# Refining a minibinder against mosquito odorant-binding protein 56e

The target is odorant-binding protein 56e from mosquitoes (Culicidae). The site considered here is largely helical, combining methionines and other nonpolar side chains with glutamines and several charged residues.

Target sequence: MNRLQVALFLTVFVLAHVQADEASDKEQAKEQAKQMLRSMTQKCKEAEGASDDDVEAMIDDVMPESQVQKCFHSCVQQQFGVSDGQKFLQQGFLEIMMMAVGNDEQQQGHAKEVAEECDGVANEDRCQLAVDIMTCVKQGMEKRGMKVDR

Starting 83-residue binder: GLREIAEEIERRLGIDPPPPFINFVIFALRLVEEAGSEEAEERFRRMMKFMARTMARQYGEDLEEPLEEFFEELYRAFRRLRR

Structure prediction before any mutation:
């Protein structure tokens, strides 16, 4: 379960999920969210030399293993404002999380705590940085029992 | 409908967002209409601002303001429509 990918899917998916009352609407929302995510990451795919399979693996929450996959994730994090390529950007992460959690004050507090715990995550290797960020956020969310697969 | 309105706004603003992006926005507005809550509308607007910023980072910083204007106009048109 990719925490950055989950956070991004949660943002787009929660809007559709919270508002959907029918099973067909939920499935259509998931497909529309995947198509939008493919579009939003197309420039990163091209820039990092990622394959269609690499994009689908990110969408399916598969942890990056190859160097190309890690660099693709790093580019996506930068495009979404979660990273500047050198370190974790707390404010960009919180912007995404606040969209995902809405008005739930407890979850808002948890998101702020995760952001603070991961503040300072940095790496000279921008591609490994993406993995470091994903690992830190996953651990922070798991400690607080935050759901990552809604 | 909203698709025709979106196409008109795109022409007026001189932007050409990718089809999957527009399809998602129109679908999300339909779900907001079905939910009928102010919370759903506020989440939609926050998400649209995030999407405009993200697209601008990829395609050019001068796209952020036109994309925000596109989303605001489409949202206002949505609020005026009675289906």
């Amino acid at each position: 379960m990719n925490r950055l990918q989950v956070a991004l899917f949660l943002t787009v998916f929660v809007l559709a999920h919270v508002q959907a009352d029918e099973a067909s609407d939920k499935e259509q929302a998931k497909e529309q969210a995947k198509q939008m995510l493919r579009s939003m990451t197309q420039k990163c795919k091209e820039a990092e030399g990622a394959s269609d399979d690499d994009v689908e693996a990110m969408i399916d929450d598969v942890m990056p293993e190859s160097q190309v996959q890690k660099c693709f994730h790093s580019c996506v994090q930068q495009q979404f404002g979660v990273s500047d390529g050198q370190k974790f950007l707390q404010q960009g992460f919180l912007e995404i999380m606040m969209m995902a959690v809405g008005n739930d004050e407890q979850q808002q507090g948890h998101a702020k705590e995760v952001a603070e715990e991961c503040d300072g995550v940095a790496n000279e290797d921008r591609c490994q940085l993406a993995v470091d960020i994903m690992t830190c956020v996953k651990q922070g969310m798991e400690k607080r029992g935050m759901k990552v697969d809604r | 409908g909203l698709r025709e309105i979106a196409e008109e706004i795109e022409r007026r603003l001189g932007i050409d967002p990718p089809p999957p992006f527009i399809n998602f926005v129109i679908f999300a507005l339909r779900l907001v209409e079905e939910a009928g809550s102010e919370e759903a509308e506020e989440r939609f607007r926050r998400m649209m601002k995030f999407m405009a910023r993200t697209m601008a980072r990829q395609y050019g910083e001068d796209l952020e303001e036109p994309l925000e204007e596109f989303f605001e106009e489409l949202y206002r048109a949505f609020r005026r429509l009675r289906r």

Every structure and binding outcome described here is computed rather than measured. Each trial makes mutations in the best binder so far, called the reference. Because the mutations come in groups, their individual effects can only be inferred.

## Trial 1

If Phe27Val and Phe50Leu are introduced, binding is predicted to weaken. Phe27, in binder helix 2, lies against target Gln28, Ala29 and Gln32, while Phe50, in helix 3, meets target Leu8, Phe80, Ile96 and Met99. The variant cannot be placed reliably, perhaps because shrinking both side chains removes too much packing surface.

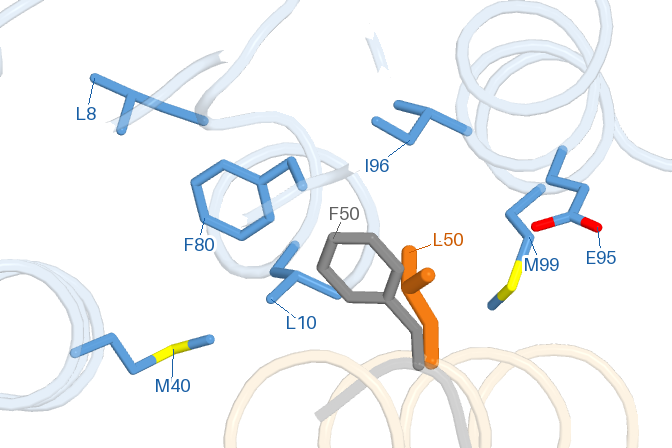
Phe50Leu near target Phe80, Ile96 and Met99, with the old side chain gray, the new one orange and target residues blue. These views use one predicted model apiece and draw its polar contacts as dashes; only those that persist from model to model count as bonds in the text.

## Trial 2

With Leu2Met and Pro17Val in place, the binder is expected to roughly match the reference. Neither position, in helix 1 and a loop respectively, contacts the target consistently before or after. Small packing shifts elsewhere bring no net gain, so the reference stays.

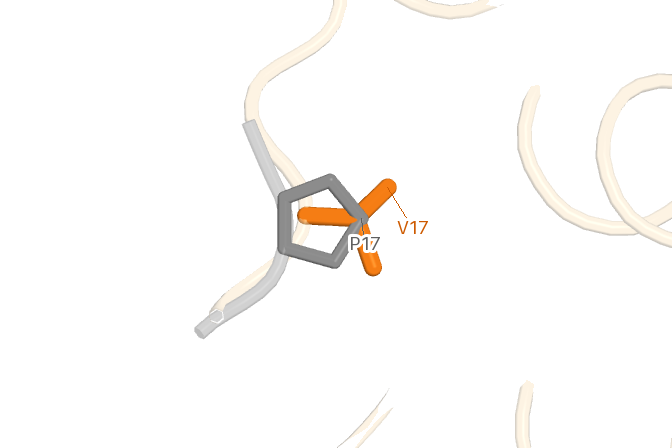
Pro17Val, with no target residue close enough to draw.

## Trial 3

For the binder carrying Pro20Leu and Tyr59Gln, modelled association is disfavored relative to the reference. Pro20 in helix 2 rests on target Gln35 and Ser39, and Tyr59 in helix 3 on target Lys43. No dependable pose emerges; the rigid rings may fit better than their flexible replacements.

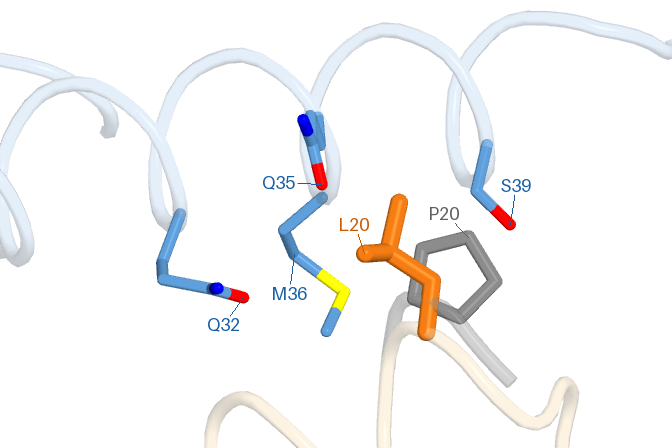
Pro20Leu beside target Gln35 and Ser39.

## Trial 4

With Val32Ser and Phe50Tyr, the complex is predicted to form less readily. Val32 in helix 2 only grazes target Leu15 and Gln19, whereas Phe50 has close nonpolar partners. The new contacts are uncertain, but burying a tyrosine hydroxyl there could be costly, and serine could loosen its helix.

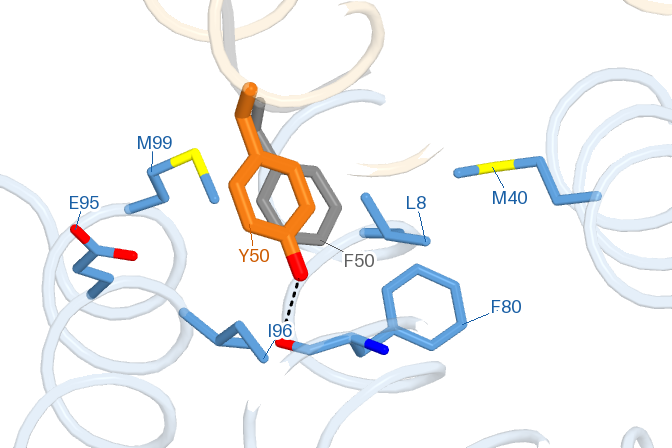
Phe50Tyr near target Phe80, Ile96 and Met99.

## Trial 5

For Gln58Trp with Tyr59Trp, predicted affinity is compromised. In helix 3, Gln58 hydrogen-bonds to the backbone of target Met40 and packs against Met40, Lys43 and Gln79, sharing the lysine with binder Tyr59. Adjacent tryptophans may crowd this region, although the variant's placement is unresolved.

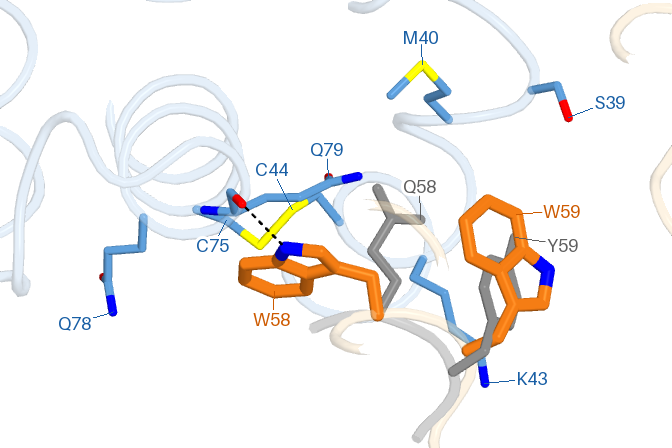
Gln58Trp and Tyr59Trp near target Met40, Lys43 and Gln79.

## Trial 6

If Leu31Met and Arg53Phe are introduced, binding is predicted to weaken greatly. Leu31 in helix 2 touches target Ala16, and Arg53 in helix 3 forms a salt bridge with target Glu95. Phenylalanine cannot pair with that charge, which may help explain why no reliable complex emerges.

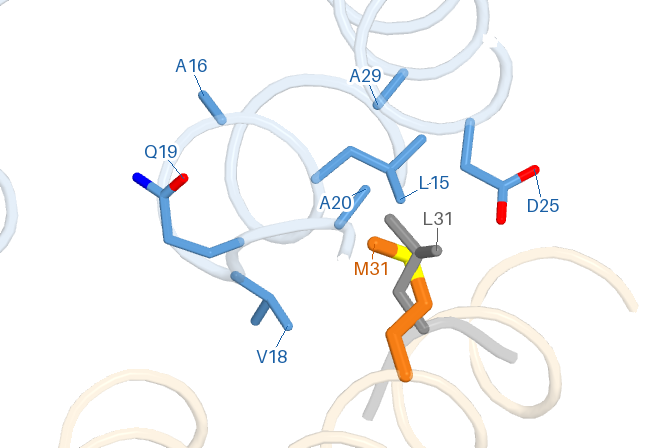
Leu31Met near target Leu15, Ala16 and Gln19.

## Trial 7

With Phe24Met and Leu31Met in place, the binder is expected to underperform the reference. Phe24 projects from helix 2 toward target Val12, Gln32, Ala33 and Met36. Methionine may cover this patch less well than a broad ring, but the pose is uncertain and Leu31Met could also be responsible.

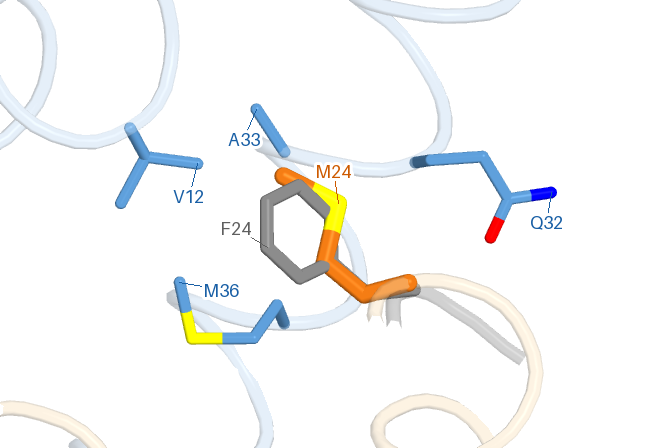
Phe24Met, laid onto the reference pose, among target Val12, Gln32, Ala33 and Met36.

## Trial 8

For the binder carrying Asn23Lys and Arg46Phe, computed association is strongly disfavored. Asn23 in helix 2 just brushes target Gln32, and Arg46 in helix 3 leans on target Met99. These modest contacts do not explain so large a loss, and the variant offers no trustworthy pose.

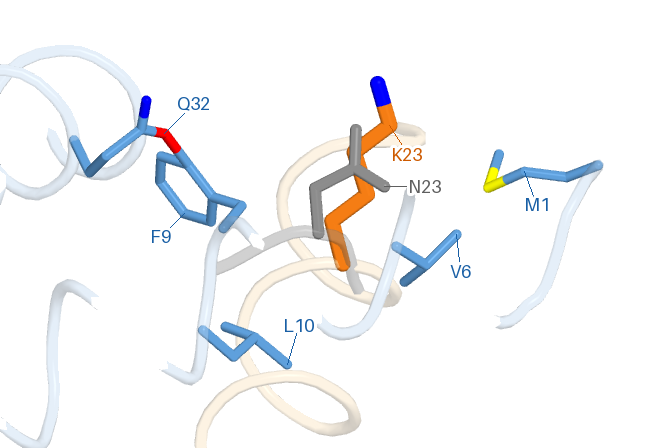
Asn23Lys near target Phe9, Leu10 and Gln32.

## Trial 9

With Phe21Val and Met47Val, the complex is predicted to form more readily. In helix 2, Phe21 has no consistent partner, while Val21 lightly touches target Met36 and Ser39. In helix 3, position 47 trades packing on target Val12 for a glancing contact with Met99.

Binder Tyr59 gains a hydrogen bond to the backbone of target Ser39, but Thr54 and Gln58 lose their contacts with target Met40. These mixed changes do not clearly explain the gain. The variant becomes the reference.

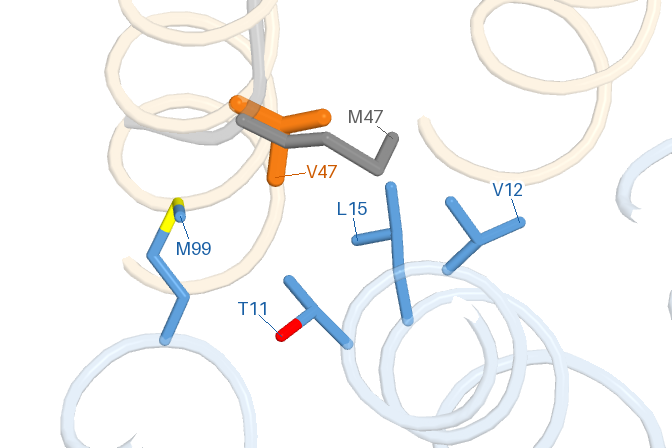
Met47Val near target Val12 and Met99.

## Trial 10

For Gly1Ser, Lys49Arg and Thr54Val together, predicted affinity is improved. Positions 1 and 49 make no lasting target contact in either form. In helix 3, Thr54 touches target Gln79 and Phe80, whereas Val54 packs against Met40 and Phe80. Exchanging a hydroxyl for a methyl plausibly suits these nonpolar partners.

Binder Gln58 also recovers its hydrogen bond to target Met40, while Tyr59 loses its bond to target Ser39. All three mutations are carried forward.

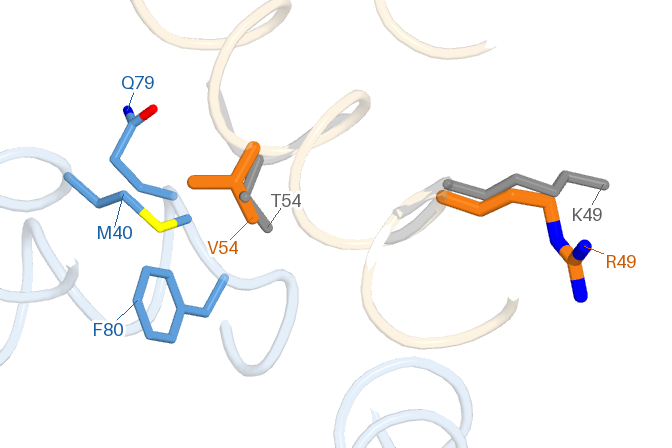
Thr54Val and Lys49Arg, with target Met40, Gln79 and Phe80.

## Trial 11

If Asn23Trp and Arg46Lys are introduced, binding is predicted to weaken sharply. Tryptophan adds bulk beside target Gln32, and lysine keeps arginine's charge but changes the shape presented to target Met99. Without a reliable pose, the cause remains open.

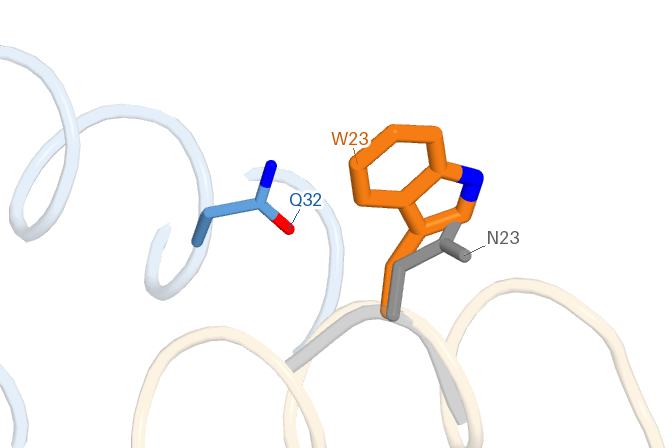
Asn23Trp, laid onto the reference pose, beside target Gln32.

## Trial 12

With Val54Glu and Gln58Leu in place, the binder is expected to fall far below the reference. Its placement is uncertain, but glutamate would bring a charge against target Met40 and Phe80, and leucine's side chain cannot hydrogen-bond to the Met40 backbone. Either mismatch could contribute.

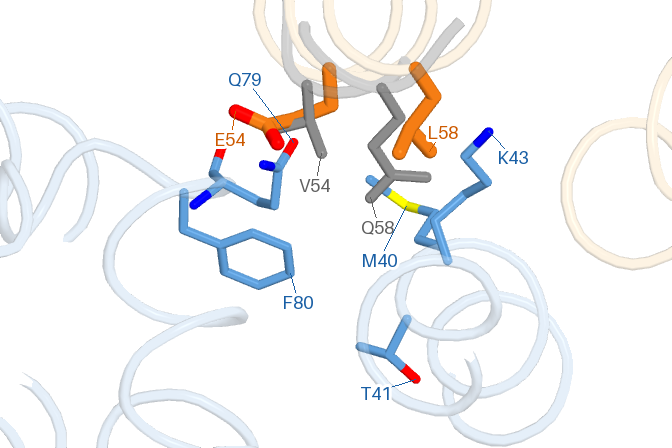
Gln58Leu and Val54Glu, laid onto the reference pose, near target Met40, Gln79 and Phe80.

## Trial 13

For the binder carrying Val21Leu and Phe50His, modelled association is strongly disfavored. Val21 only skims target Ser39, while Phe50 sits against target Phe80, Ile96 and Met99. The new contacts are unresolved; histidine may be too polar for that cluster, and leucine may fit less well at 21.

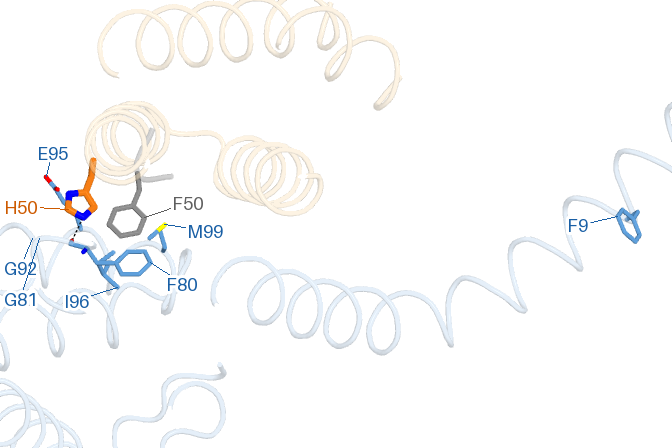
Phe50His near target Phe80, Ile96 and Met99.

## Trial 14

With Arg46Tyr and Met51Leu, the complex is predicted to form less readily. Both helix 3 positions keep their target partners: Met99 for 46, and Met36 and Met40 for 51. Binder Val47, however, loses its packing on target Met99, suggesting that the new shapes disturb a neighbor's fit.

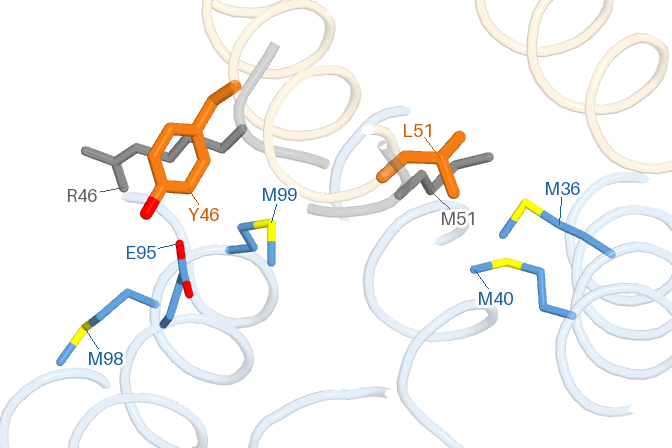
Met51Leu and Arg46Tyr near target Met36, Met40 and Met99.

## Trial 15

For Val47Thr with Phe50Met, predicted affinity is severely compromised. Both original side chains contact target Met99. Adding a hydroxyl and removing a ring may spoil this nonpolar packing, though the variant cannot be positioned with confidence.

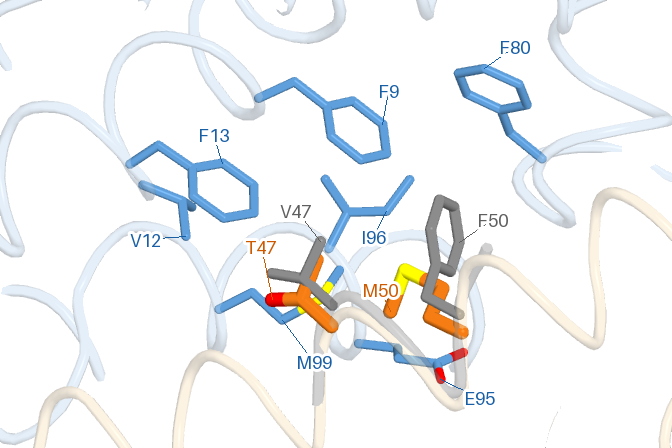
Phe50Met and Val47Thr, laid onto the reference pose, near target Phe13, Phe80 and Met99.

## Trial 16

If Phe24Tyr and Phe50Leu are introduced, binding is predicted to improve. Tyr24 keeps the contacts with target Gln32 and Met36, adds packing on Phe13 and Ala33, and hydrogen-bonds to the Phe13 backbone. Binder Met51 also reaches target Phe13.

Leu50 retains target Phe80 and Met99 but loses Ile96. Tyrosine, offering both a ring and a hydrogen-bonding hydroxyl, therefore seems the likelier source of the gain. Both mutations enter the reference.

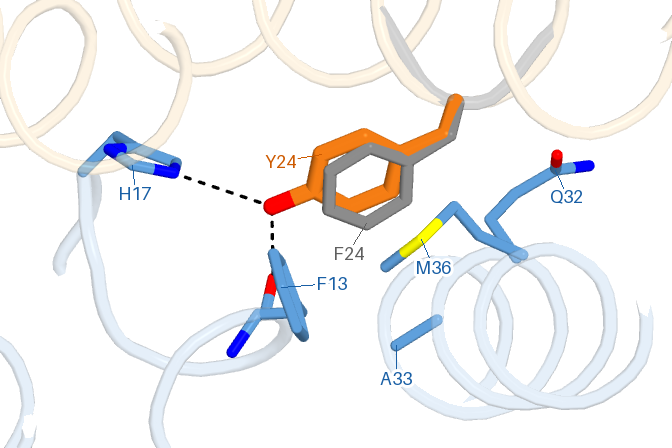
Phe24Tyr among target Phe13, Gln32, Ala33 and Met36.

## Trial 17

With Ala35Val and Arg43Ala in place, the binder is expected to trail the reference by a wide margin. Ala35 in helix 2 scarcely reaches target Val18, while Arg43 in helix 3 packs against target Leu15 and hydrogen-bonds to the Met99 backbone. No convincing pose results. Alanine's short reach is a plausible cause, as is valine's lower helix propensity.

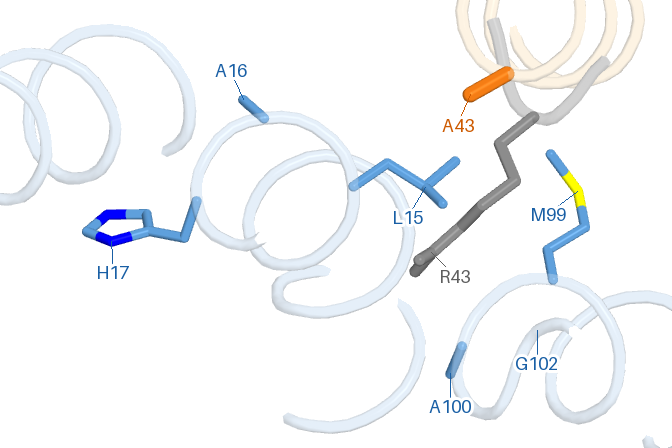
Arg43Ala near target Leu15 and Met99.

## Trial 18

For the binder carrying Leu50Phe and Met51Val, computed association is favored over the reference. Phe50 regains target Ile96, and the smaller Val51 keeps target Phe13, Met36 and Met40. Binder Val21 now packs against target Met36, although a salt bridge between binder Arg30 and target Asp25 disappears. A large ring beside a compact valine may fit this nonpolar surface better, and both mutations are kept.

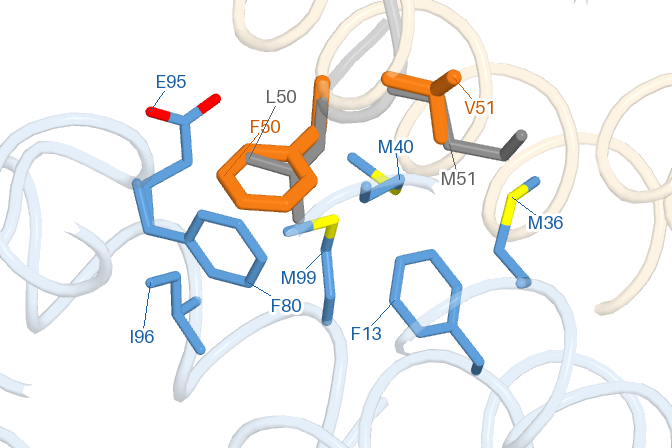
Leu50Phe and Met51Val near target Phe13, Met36, Met40, Phe80 and Ile96.

## Trial 19

With Tyr24Phe and Leu67Phe, the complex is predicted to form less readily. Position 24 loses its hydrogen bond and packing with target Phe13. Binder Val51 also parts from that residue, and Arg43 no longer packs against target Leu15. Position 67, in helix 4, has no consistent target contact either way. This supports a role for the tyrosine hydroxyl, though Phe67 could act indirectly.

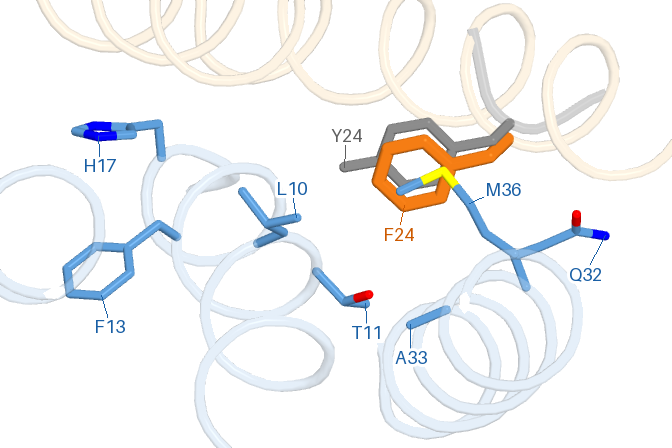
Tyr24Phe near target Phe13, Gln32, Ala33 and Met36.

## The final design

The best design comes from trial 18 and is predicted to bind far better than the start. It carries Gly1Ser, Phe21Val, Phe24Tyr, Met47Val, Lys49Arg, Met51Val and Thr54Val, and its interface is modelled with confidence.

Final sequence: SLREIAEEIERRLGIDPPPPVINYVIFALRLVEEAGSEEAEERFRRVMRFVARVMARQYGEDLEEPLEEFFEELYRAFRRLRR

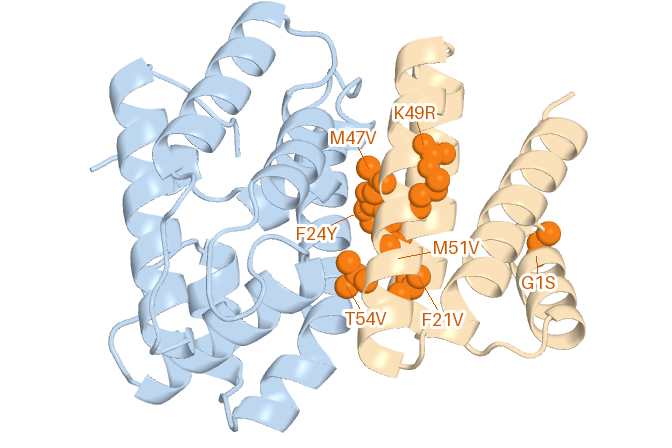
The final complex, with the target pale blue, the binder pale orange and side chains that differ from the start as orange spheres.

## What this target wants from a binder

The predictions favor a nonpolar face on binder helix 3. Phenylalanine at 50 meets target Phe80, Ile96 and Met99, although leucine can be tolerated. Around it, compact valines at 47, 51 and 54 cover a surface that includes target Phe13, Met36 and Met40. On helix 2, the favored arrangement has Pro20, Val21, Phe27 and a tyrosine at 24 that bonds to the backbone of target Phe13. Long polar side chains, binder Arg43 and Gln58, supply further hydrogen bonds to the target backbone.

The predictions disfavor variants that put polar groups at 47 or 50 or a charge at 54, remove the polar side chains at 43, 53 or 58, or replace Asn23 or Arg46. Each of these changes is tested alongside another, so the warnings apply most firmly to the combinations tried.